Target, PokP3: MPELTMGELTRILRECAGEGEGVAHDGEFADTLFTDLGYDSLAVLETASRLKRDYGVELTDDEVVDVGTPARLLELARRQIAARS

Starting antibody Fv: VH: QVQLVESGGGVVQPGRSLRLSCAASGFTVSDYYMHWVRQAPGKGLEWVAIISKDSDLKYYADSVKGRFTISRDNSKNTLHLQMNSLRAEDTAIYYCARDSRSRGSGSFHSGMAVWGQGTTVTVSS VL: QSVLTQPPSVSEAPRQRVTISCSGSSSNFRWNNVNWYQQFPGKAPKLLIYYANKRPSGVSDRFSGSKSGTSASLAISGLQSEDEAYYYCAALALSGAVIVFGGGTKLTVL

Modelled complex:
Amino acid sequence: MPELTMGELTRILRECAGEGEGVAHDGEFADTLFTDLGYDSLAVLETASRLKRDYGVELTDDEVVDVGTPARLLELARRQIAARS
Amino acid sequence: QVQLVESGGGVVQPGRSLRLSCAASGFTVSDYYMHWVRQAPGKGLEWVAIISKDSDLKYYADSVKGRFTISRDNSKNTLHLQMNSLRAEDTAIYYCARDSRSRGSGSFHSGMAVWGQGTTVTVSS
Amino acid sequence: QSVLTQPPSVSEAPRQRVTISCSGSSSNFRWNNVNWYQQFPGKAPKLLIYYANKRPSGVSDRFSGSKSGTSASLAISGLQSEDEAYYYCAALALSGAVIVFGGGTKLTVL
């Protein structure tokens, strides 16, 4: 499996939800709220389902919908990956 | 032409089961989030269930959780709702609906943009 | 399961503007999963507004949506007799993963 980076997370988000509506594409993406990026809760839940499938990441629906930003989602996922090794 | 056609409704006694089907044409059902929504006679809309395009996510309204199962059959291009332990309050017209978000592209904002005409379920003694 | 409250009915004269409210909790409106549906008697619902304030192709710009921390609104300007219908909001339940409809509002054009 490729390392879970912000780039890889962004790719998964786009596959789950498609292209955003003219939102930030620079380094500010990671710290922008999912709602400001144009995503909804089901898009993020589908992304979390992919993370479970591909990396074994186990997040509850409440954890996912409360995550707020891509950076926070990546942080939660990477903690679980590190804990399994 | 995109179309959804529900079937499988009928009159059944409380405690029995029914299986609803929703035949899709003009698109591949596995490419979209799909919903079931119901409407009791003279009442408003009630969301029932959703299934993701990969079938990894399934969510249900509290009123049907544990009794109803949403599924799809990709070989027949159909959506299904298995309804067990039916109650009088399950009496309604049942609609299937296609969400706007899809596998490849399109809107990533959810919304039920395509609806069938509904199938009627009556649960009575 | 959470409840979205809509007025049972609203009415207004032709060519005027009406708003239909949809009241809930902050958790219902934390995400932008807020939709509005139009339903004529005996017909399936039609999507009017998604993502709180966006219109699908083919929906008149006389329809607009907005939301705040605890409510959403549908506005209809330039009222026409063919706007007489039931209008439903939909948003997230308390968990954020489940959808709930409002009770519906009957619009009458006087």

The site spans helical residues of PokP3, including Glu15 to Ala17, Ser41, Leu42, Leu45, Glu46, Arg53 and Asp61, and loops carrying Glu21 and Gly38 to Asp40. Antibody residues are prefixed H: (heavy) or L: (light) and numbered sequentially along each chain; unprefixed residues belong to the target.

All structures and binding effects here are computed, and none of these antibodies has been made or assayed. Each mutant is compared with the baseline, the best design up to that point.

## Mutant 1

H:p.Asp56His with L:p.Ser95Asn is predicted to improve binding. In CDR-H2, the histidine packs against Arg53, which the aspartate only grazed, and H:Asp54 gains a salt bridge to that arginine. L:Asn95 stays peripheral, so the gain plausibly comes from around Arg53. Both mutations enter the baseline.

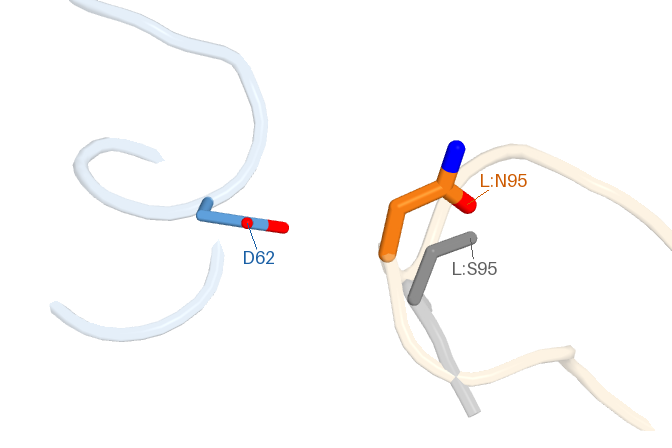
L:p.Ser95Asn near Asp62, with the old side chain gray, the new one orange and target residues blue. In every panel, a dashed line is a polar contact in that particular model; the text goes by what most predictions agree on, which may be fewer bonds.

## Mutant 2

With H:p.Ile50Arg, H:p.Lys53Arg, H:p.Phe108Tyr and H:p.Ser110Asp, predicted affinity is much lower. H:Arg53 keeps the lysine's contacts, H:Arg50 packs on Leu42, and H:Tyr108 covers much the same patch as phenylalanine. H:Asp110, however, replaces a backbone hydrogen bond to Asp40 with a nearby like charge, making repulsion a likely contributor.

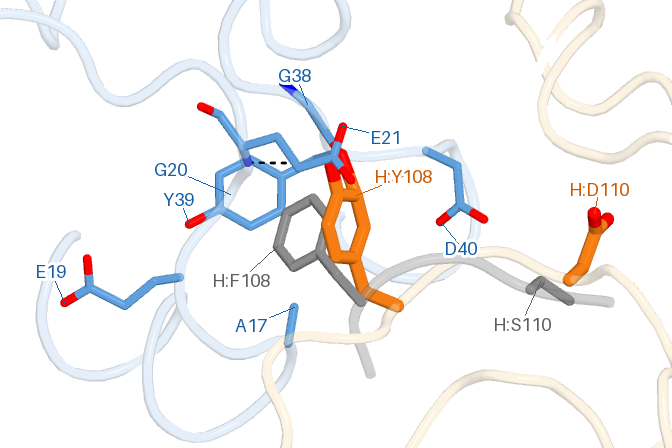
H:p.Phe108Tyr and H:p.Ser110Asp with Ala17, Glu19 to Glu21 and Gly38 to Asp40.

## Mutant 3

The calculation disfavors H:p.His56Asp, H:p.Phe108Arg, H:p.His109Ser and L:p.Gly96Pro together. New salt bridges join H:Asp56 to Arg53 and H:Arg108 to Glu21, but the H:Asp54 bridge disappears. Hydrogen bonds from H:His109 to Gly38 and from the L:Gly96 backbone to Ser41 also go; proline has no amide hydrogen to donate.

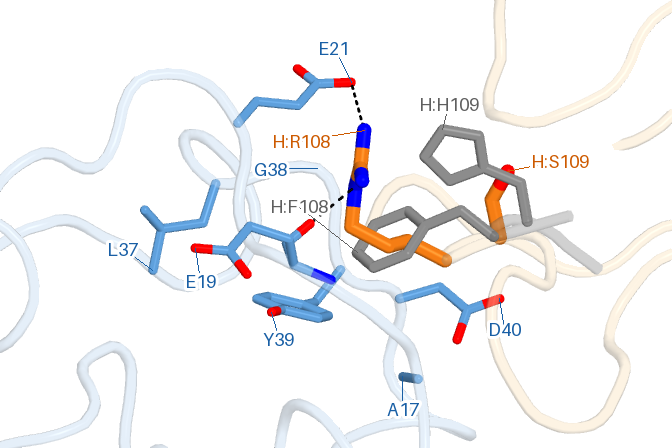
H:p.Phe108Arg and H:p.His109Ser with Ala17, Glu19, Glu21 and Leu37 to Asp40.

## Mutant 4

Combining H:p.Lys53Tyr, H:p.Asp54Lys, H:p.His56Asp and H:p.Phe108Lys is predicted to impair binding. CDR-H2 gives up its salt bridges to Glu46 and Arg53 and its packing on Arg53. H:Lys108 pairs with Glu21 but loses the ring's broad contact. That bridge and a bond from H:Lys54 to Glu15 apparently cannot compensate.

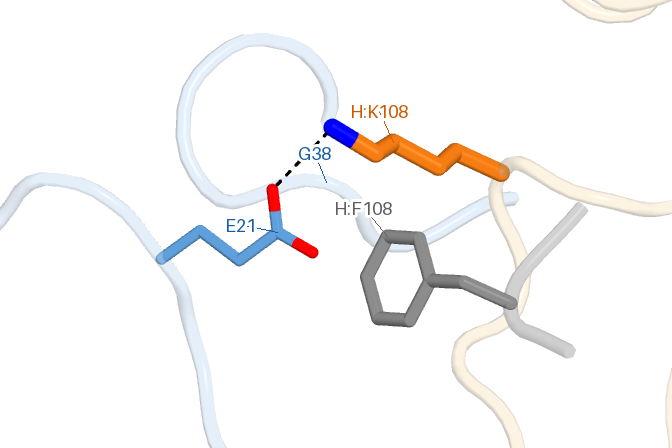
H:p.Phe108Lys near Glu21 and Gly38, with the old binder laid onto the new pose.

## Mutant 5

Predicted affinity is higher with H:p.Lys53Tyr, H:p.Ser107Gly, H:p.Phe108Gly and L:p.Asn53Asp. H:Tyr53 replaces the salt bridge to Glu46 with a hydrogen bond and packing. CDR-H3 loses its phenylalanine contacts but gains backbone-to-backbone bonds, H:Gly107 to Ala17 and H:Gly104 to Cys16, suggesting that glycines let the loop lie closer. L:Asp53 makes no steady contact. All four are carried forward.

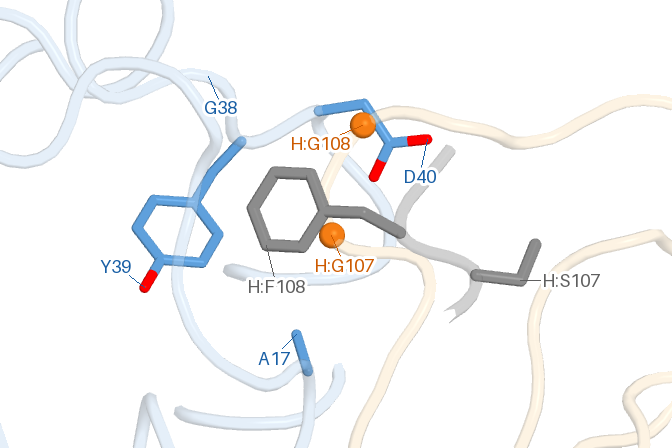
H:p.Phe108Gly and H:p.Ser107Gly near Ala17 and Gly38 to Asp40, with the old binder laid onto the new pose.

## Mutant 6

H:p.Gly104Pro, H:p.Ser105Arg, H:p.Ser110Thr and L:p.Trp31Phe are strongly disfavored by the calculation. The CDR-L1 tryptophan lay against Phe34, Thr35, Asp40, Ser41, Val44 and Val65; phenylalanine holds none of them. H:Pro104 loses the Cys16 backbone bond, and H:Arg105 finds no partner. These losses seem to outweigh new bonds from H:Thr110 to Asp40.

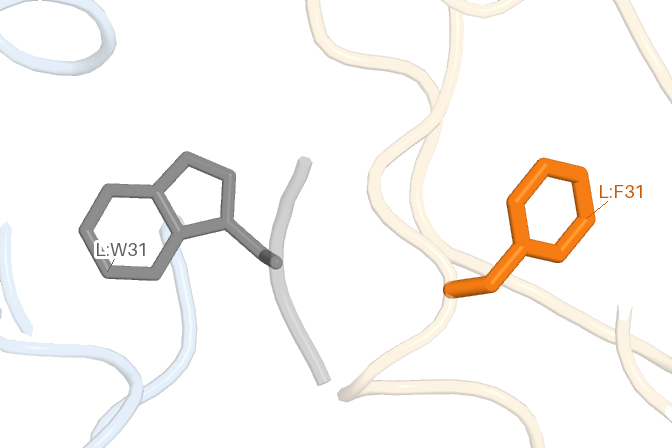
L:p.Trp31Phe, with the old binder laid onto the new pose and no target residue close enough to draw.

## Mutant 7

Together, H:p.Val29Leu, H:p.Gly104Glu, H:p.Gly108Tyr and L:p.Ala97Pro are predicted to impair binding greatly. H:Tyr108 and L:Pro97 add contacts, while H:Leu29 makes none. But H:Glu104 loses the Cys16 bond, and CDR-H2 packing on Glu46 and Arg53 lapses. Added bulk may shift the antibody off these anchors.

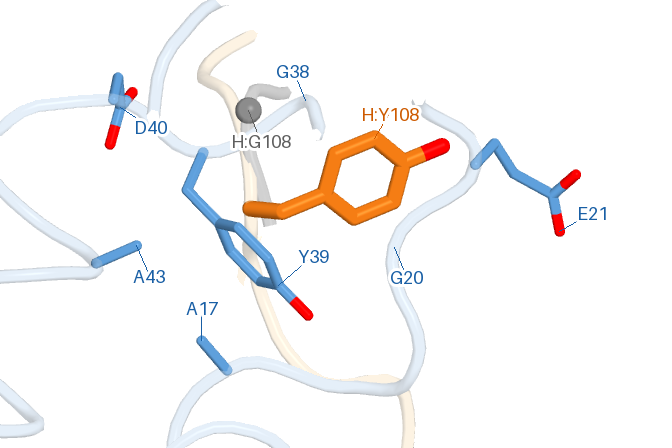
H:p.Gly108Tyr with Ala17, Gly20, Glu21, Gly38 to Asp40 and Ala43.

## Mutant 8

Predicted affinity is far lower for H:p.Tyr59Phe, H:p.Gly104Leu, H:p.Gly107Leu and L:p.Gly96Phe. The complex cannot be modelled reliably, so the new contacts are unknown. Phenylalanine lacks the hydroxyl with which H:Tyr59 can bond Asp61, and all three glycines made backbone bonds that large side chains could obstruct.

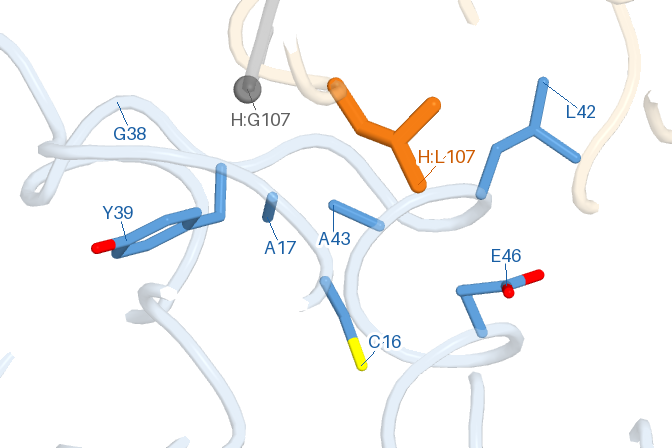
H:p.Gly107Leu with Cys16, Ala17, Gly38, Tyr39, Leu42, Ala43 and Glu46.

## Mutant 9

The pair H:p.Ser105Arg and L:p.Ala93Asp is disfavored by the calculation. Like the serine, H:Arg105 only brushes Cys16 to Gly18, and L:Asp93 has no steady partner. Elsewhere, the L:Arg30 bridge to Asp66 and L:Trp31 packing on Phe34 vanish while other packing appears. The contacts give no clear cause.

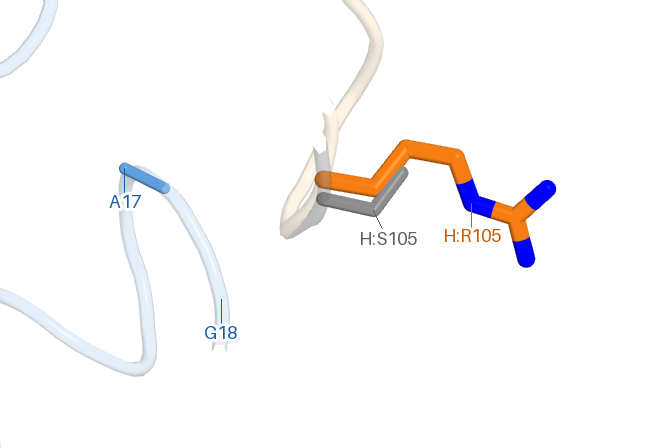
H:p.Ser105Arg beside Ala17 and Gly18.

## Mutant 10

H:p.Tyr53Asn, H:p.Ser102Leu, H:p.Ser105Trp and L:p.Lys54Asn sharply lower predicted affinity. The short H:Asn53 scarcely reaches Glu46, and neutral L:Asn54 forfeits the salt bridge to Glu21. The bulkier CDR-H3 residues gain no packing, and H:Gly104 loses its Cys16 bond.

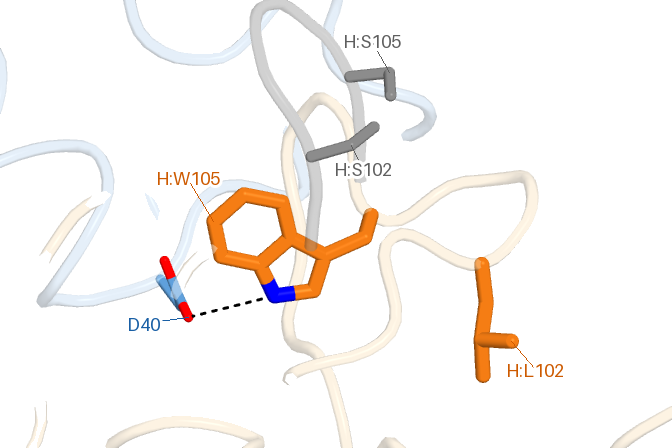
H:p.Ser105Trp and H:p.Ser102Leu with Asp40, the old binder laid onto the new pose.

## Mutant 11

L:p.Pro56Ala with L:p.Ala97Pro is predicted to impair binding severely. L:Ala56, like the proline before it, has no steady target contact. L:Pro97 packs on Leu45, but L:Asn33 loses its bond to the Ser41 backbone and H:Gly104 switches from Cys16 to Glu15. Both mutants with L:Pro97 fare poorly, perhaps because it constrains CDR-L3, though neither isolates it.

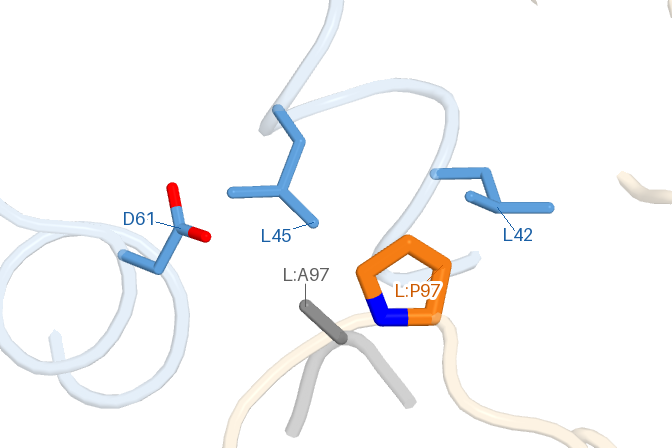
L:p.Ala97Pro with Leu42, Leu45 and Asp61.

## Mutant 12

The calculation strongly disfavors H:p.Tyr59Met, L:p.Asn33Thr, L:p.Tyr51Asn and L:p.Leu92Thr. H:Met59 packs on Leu45 but drops the Asp61 hydrogen bond. The shorter L:Thr33 and L:Asn51 lose bonds to Asp40 and Ser41, and to the Thr35 and Tyr39 backbones, respectively. L:Thr92 changes little. Dismantling this polar network probably explains the result.

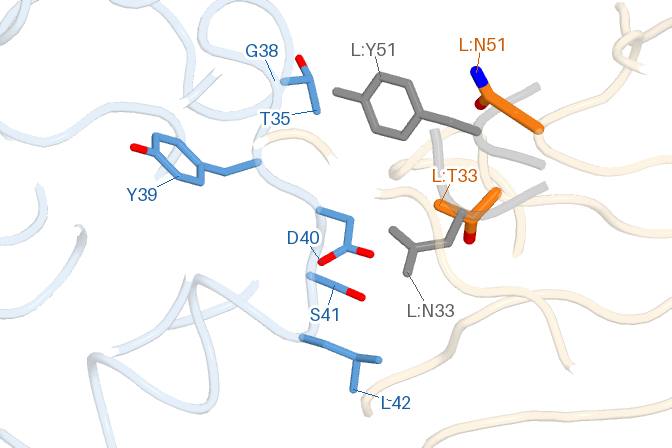
L:p.Tyr51Asn and L:p.Asn33Thr with Thr35 and Gly38 to Leu42.

## Mutant 13

H:p.Val29Phe, H:p.Ser105Arg, L:p.Asn28Lys and L:p.Asn32Gly are predicted to improve binding. None of the new residues contacts the target firmly, so the effect looks indirect. H:Tyr59 gains packing on Leu42 and Leu45, H:Gly104 adds a backbone bond to Glu15, and H:Asp54 no longer sits close to the like-charged Glu46, although the L:Arg30 bridge to Asp66 is lost. H:Arg105 also appears in disfavored mutants and cannot be credited alone. All four join the baseline.

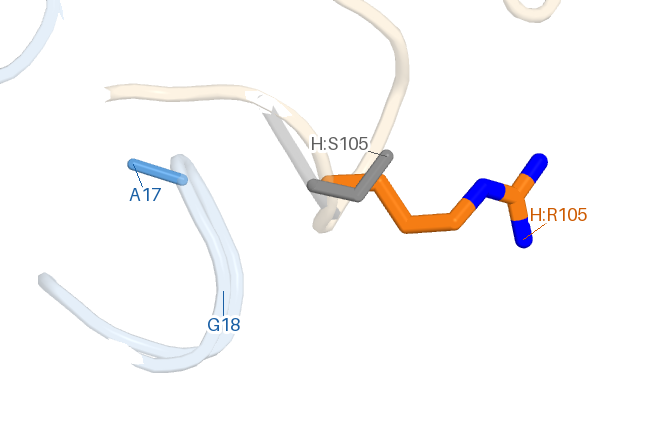
H:p.Ser105Arg next to Ala17 and Gly18.

## Mutant 14

With H:p.Tyr53Asn, H:p.Arg101Phe, H:p.Gly107Tyr and H:p.Gly108Asn, predicted affinity drops steeply. No dependable binding geometry emerges. The mutations remove the ring on Glu46, the charge paired with Asp40, and two glycines where CDR-H3 hugs the target; any could contribute.

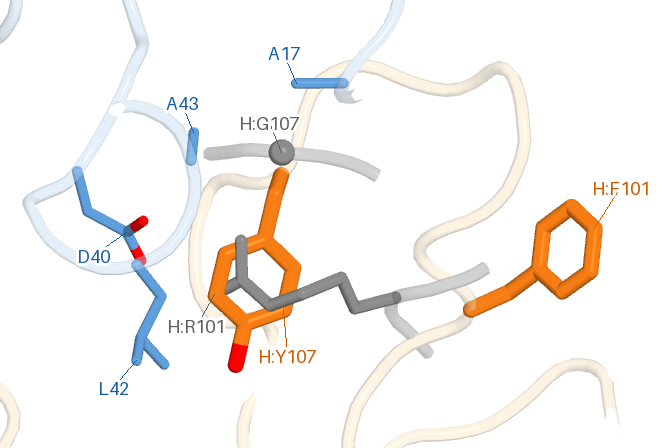
H:p.Gly107Tyr and H:p.Arg101Phe with Ala17, Asp40, Leu42 and Ala43.

## Mutant 15

H:p.Arg101Leu plus L:p.Ala93Asn is heavily disfavored by the calculation. Leucine packs on Ala17, Leu42 and Ala43 but cannot replace the salt bridge to Asp40, and CDR-H3 backbone bonds to Cys16 and Ala17 break. L:Asn93 loses only a glancing contact with Ser41. The arginine probably helps hold CDR-H3 in place.

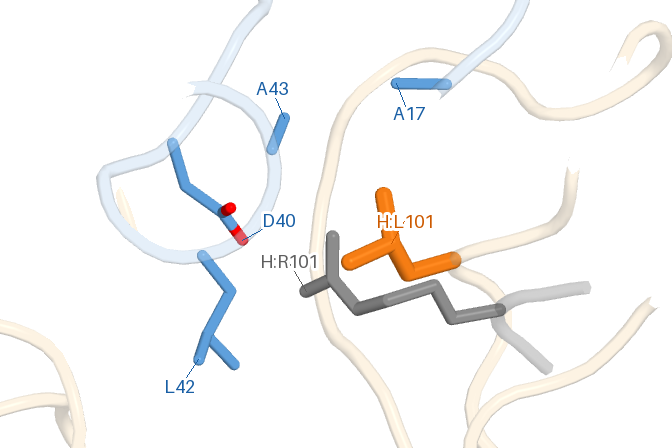
H:p.Arg101Leu with Ala17, Asp40, Leu42 and Ala43.

## Mutant 16

Predicted affinity is much lower with H:p.Tyr53Asn, H:p.Arg105Phe, L:p.Leu92Arg and L:p.Ala97Phe. The antibody's placement is too uncertain to read contacts. L:Leu92 and L:Ala97 both rested on Leu42, where a charge or a large ring may fit poorly, and the tyrosine on Glu46 is again removed.

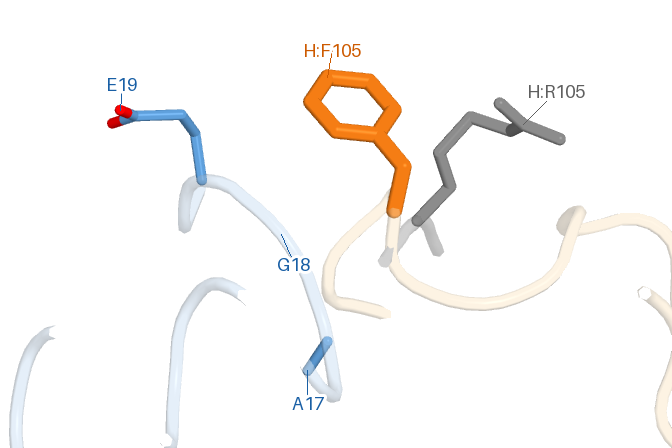
H:p.Arg105Phe near Ala17 to Glu19, with the mutant laid onto the baseline's pose.

## Mutant 17

H:p.Ser102Asp with H:p.His109Arg is predicted to impair binding substantially. H:Arg109 bridges to Glu21 but loses the backbone bond to Asp40, and H:Asp102 loses the serine's light touch on Cys16. Bonds from H:Gly104 to Cys16 and H:Gly107 to Asp40 also break, suggesting that the loop is displaced.

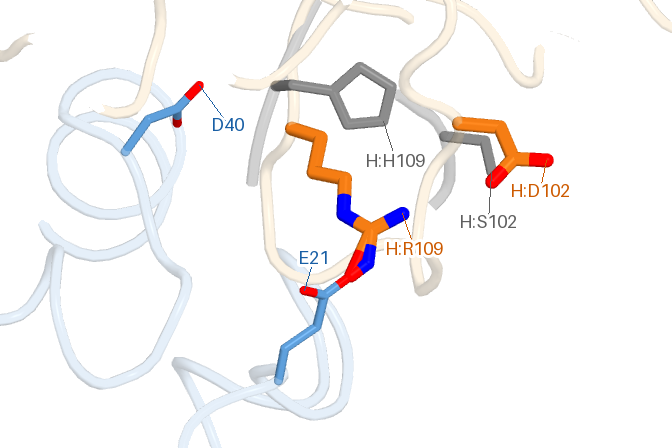
H:p.Ser102Asp and H:p.His109Arg with Glu21 and Asp40.

## Final design

Mutant 13, which includes the mutations of mutants 1 and 5, is the best overall. Its predicted affinity is far higher than the starting antibody's, and its interface is modelled with confidence.

Sequence: VH: QVQLVESGGGVVQPGRSLRLSCAASGFTFSDYYMHWVRQAPGKGLEWVAIISYDSHLKYYADSVKGRFTISRDNSKNTLHLQMNSLRAEDTAIYYCARDSRSRGRGGGHSGMAVWGQGTTVTVSS VL: QSVLTQPPSVSEAPRQRVTISCSGSSSKFRWGNVNWYQQFPGKAPKLLIYYADKRPSGVSDRFSGSKSGTSASLAISGLQSEDEAYYYCAALALNGAVIVFGGGTKLTVL

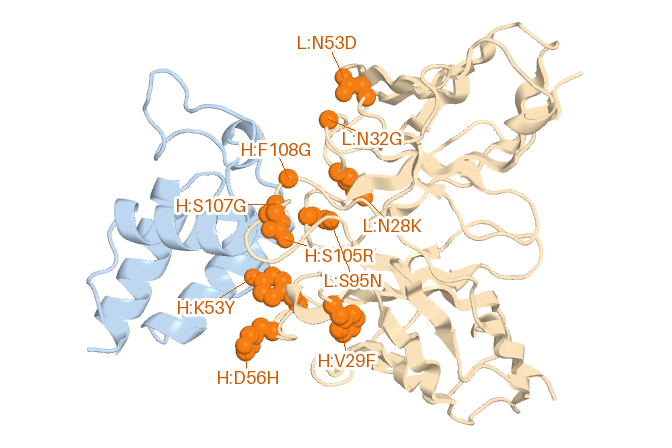
The whole final complex, with the target pale blue, the binder pale orange and side chains that differ from the start as orange spheres.

## What PokP3 wants

Because mutations came in groups, preferences at single positions are inferred. The predictions favor a glycine-rich CDR-H3, with H:Gly104 and H:Gly107 bonding backbone to backbone with Glu15 to Ala17 and Asp40. Asp40 is also held by the positive charge of H:Arg101 and the backbone of H:His109.

Along the helices, they favor tyrosines that both pack and hydrogen-bond: H:Tyr33 and H:Tyr53 on Glu46, and H:Tyr59 across Leu42, Leu45 and Asp61. Arg53 suits an acid at H:Asp54 and a ring at H:His56. In the light chain, nonpolar L:Leu92 and L:Ala97 cover Leu42, L:Gly96 bonds Ser41, and L:Tyr51 rests on Glu21.

The predictions argue against bulk or proline at the contacting glycines, an acid facing Asp40, and shrinking L:Trp31, L:Asn33 or the interface tyrosines. New salt bridges to Glu21 or extra hydrophobic packing do not appear to repay the loss of established hydrogen bonds.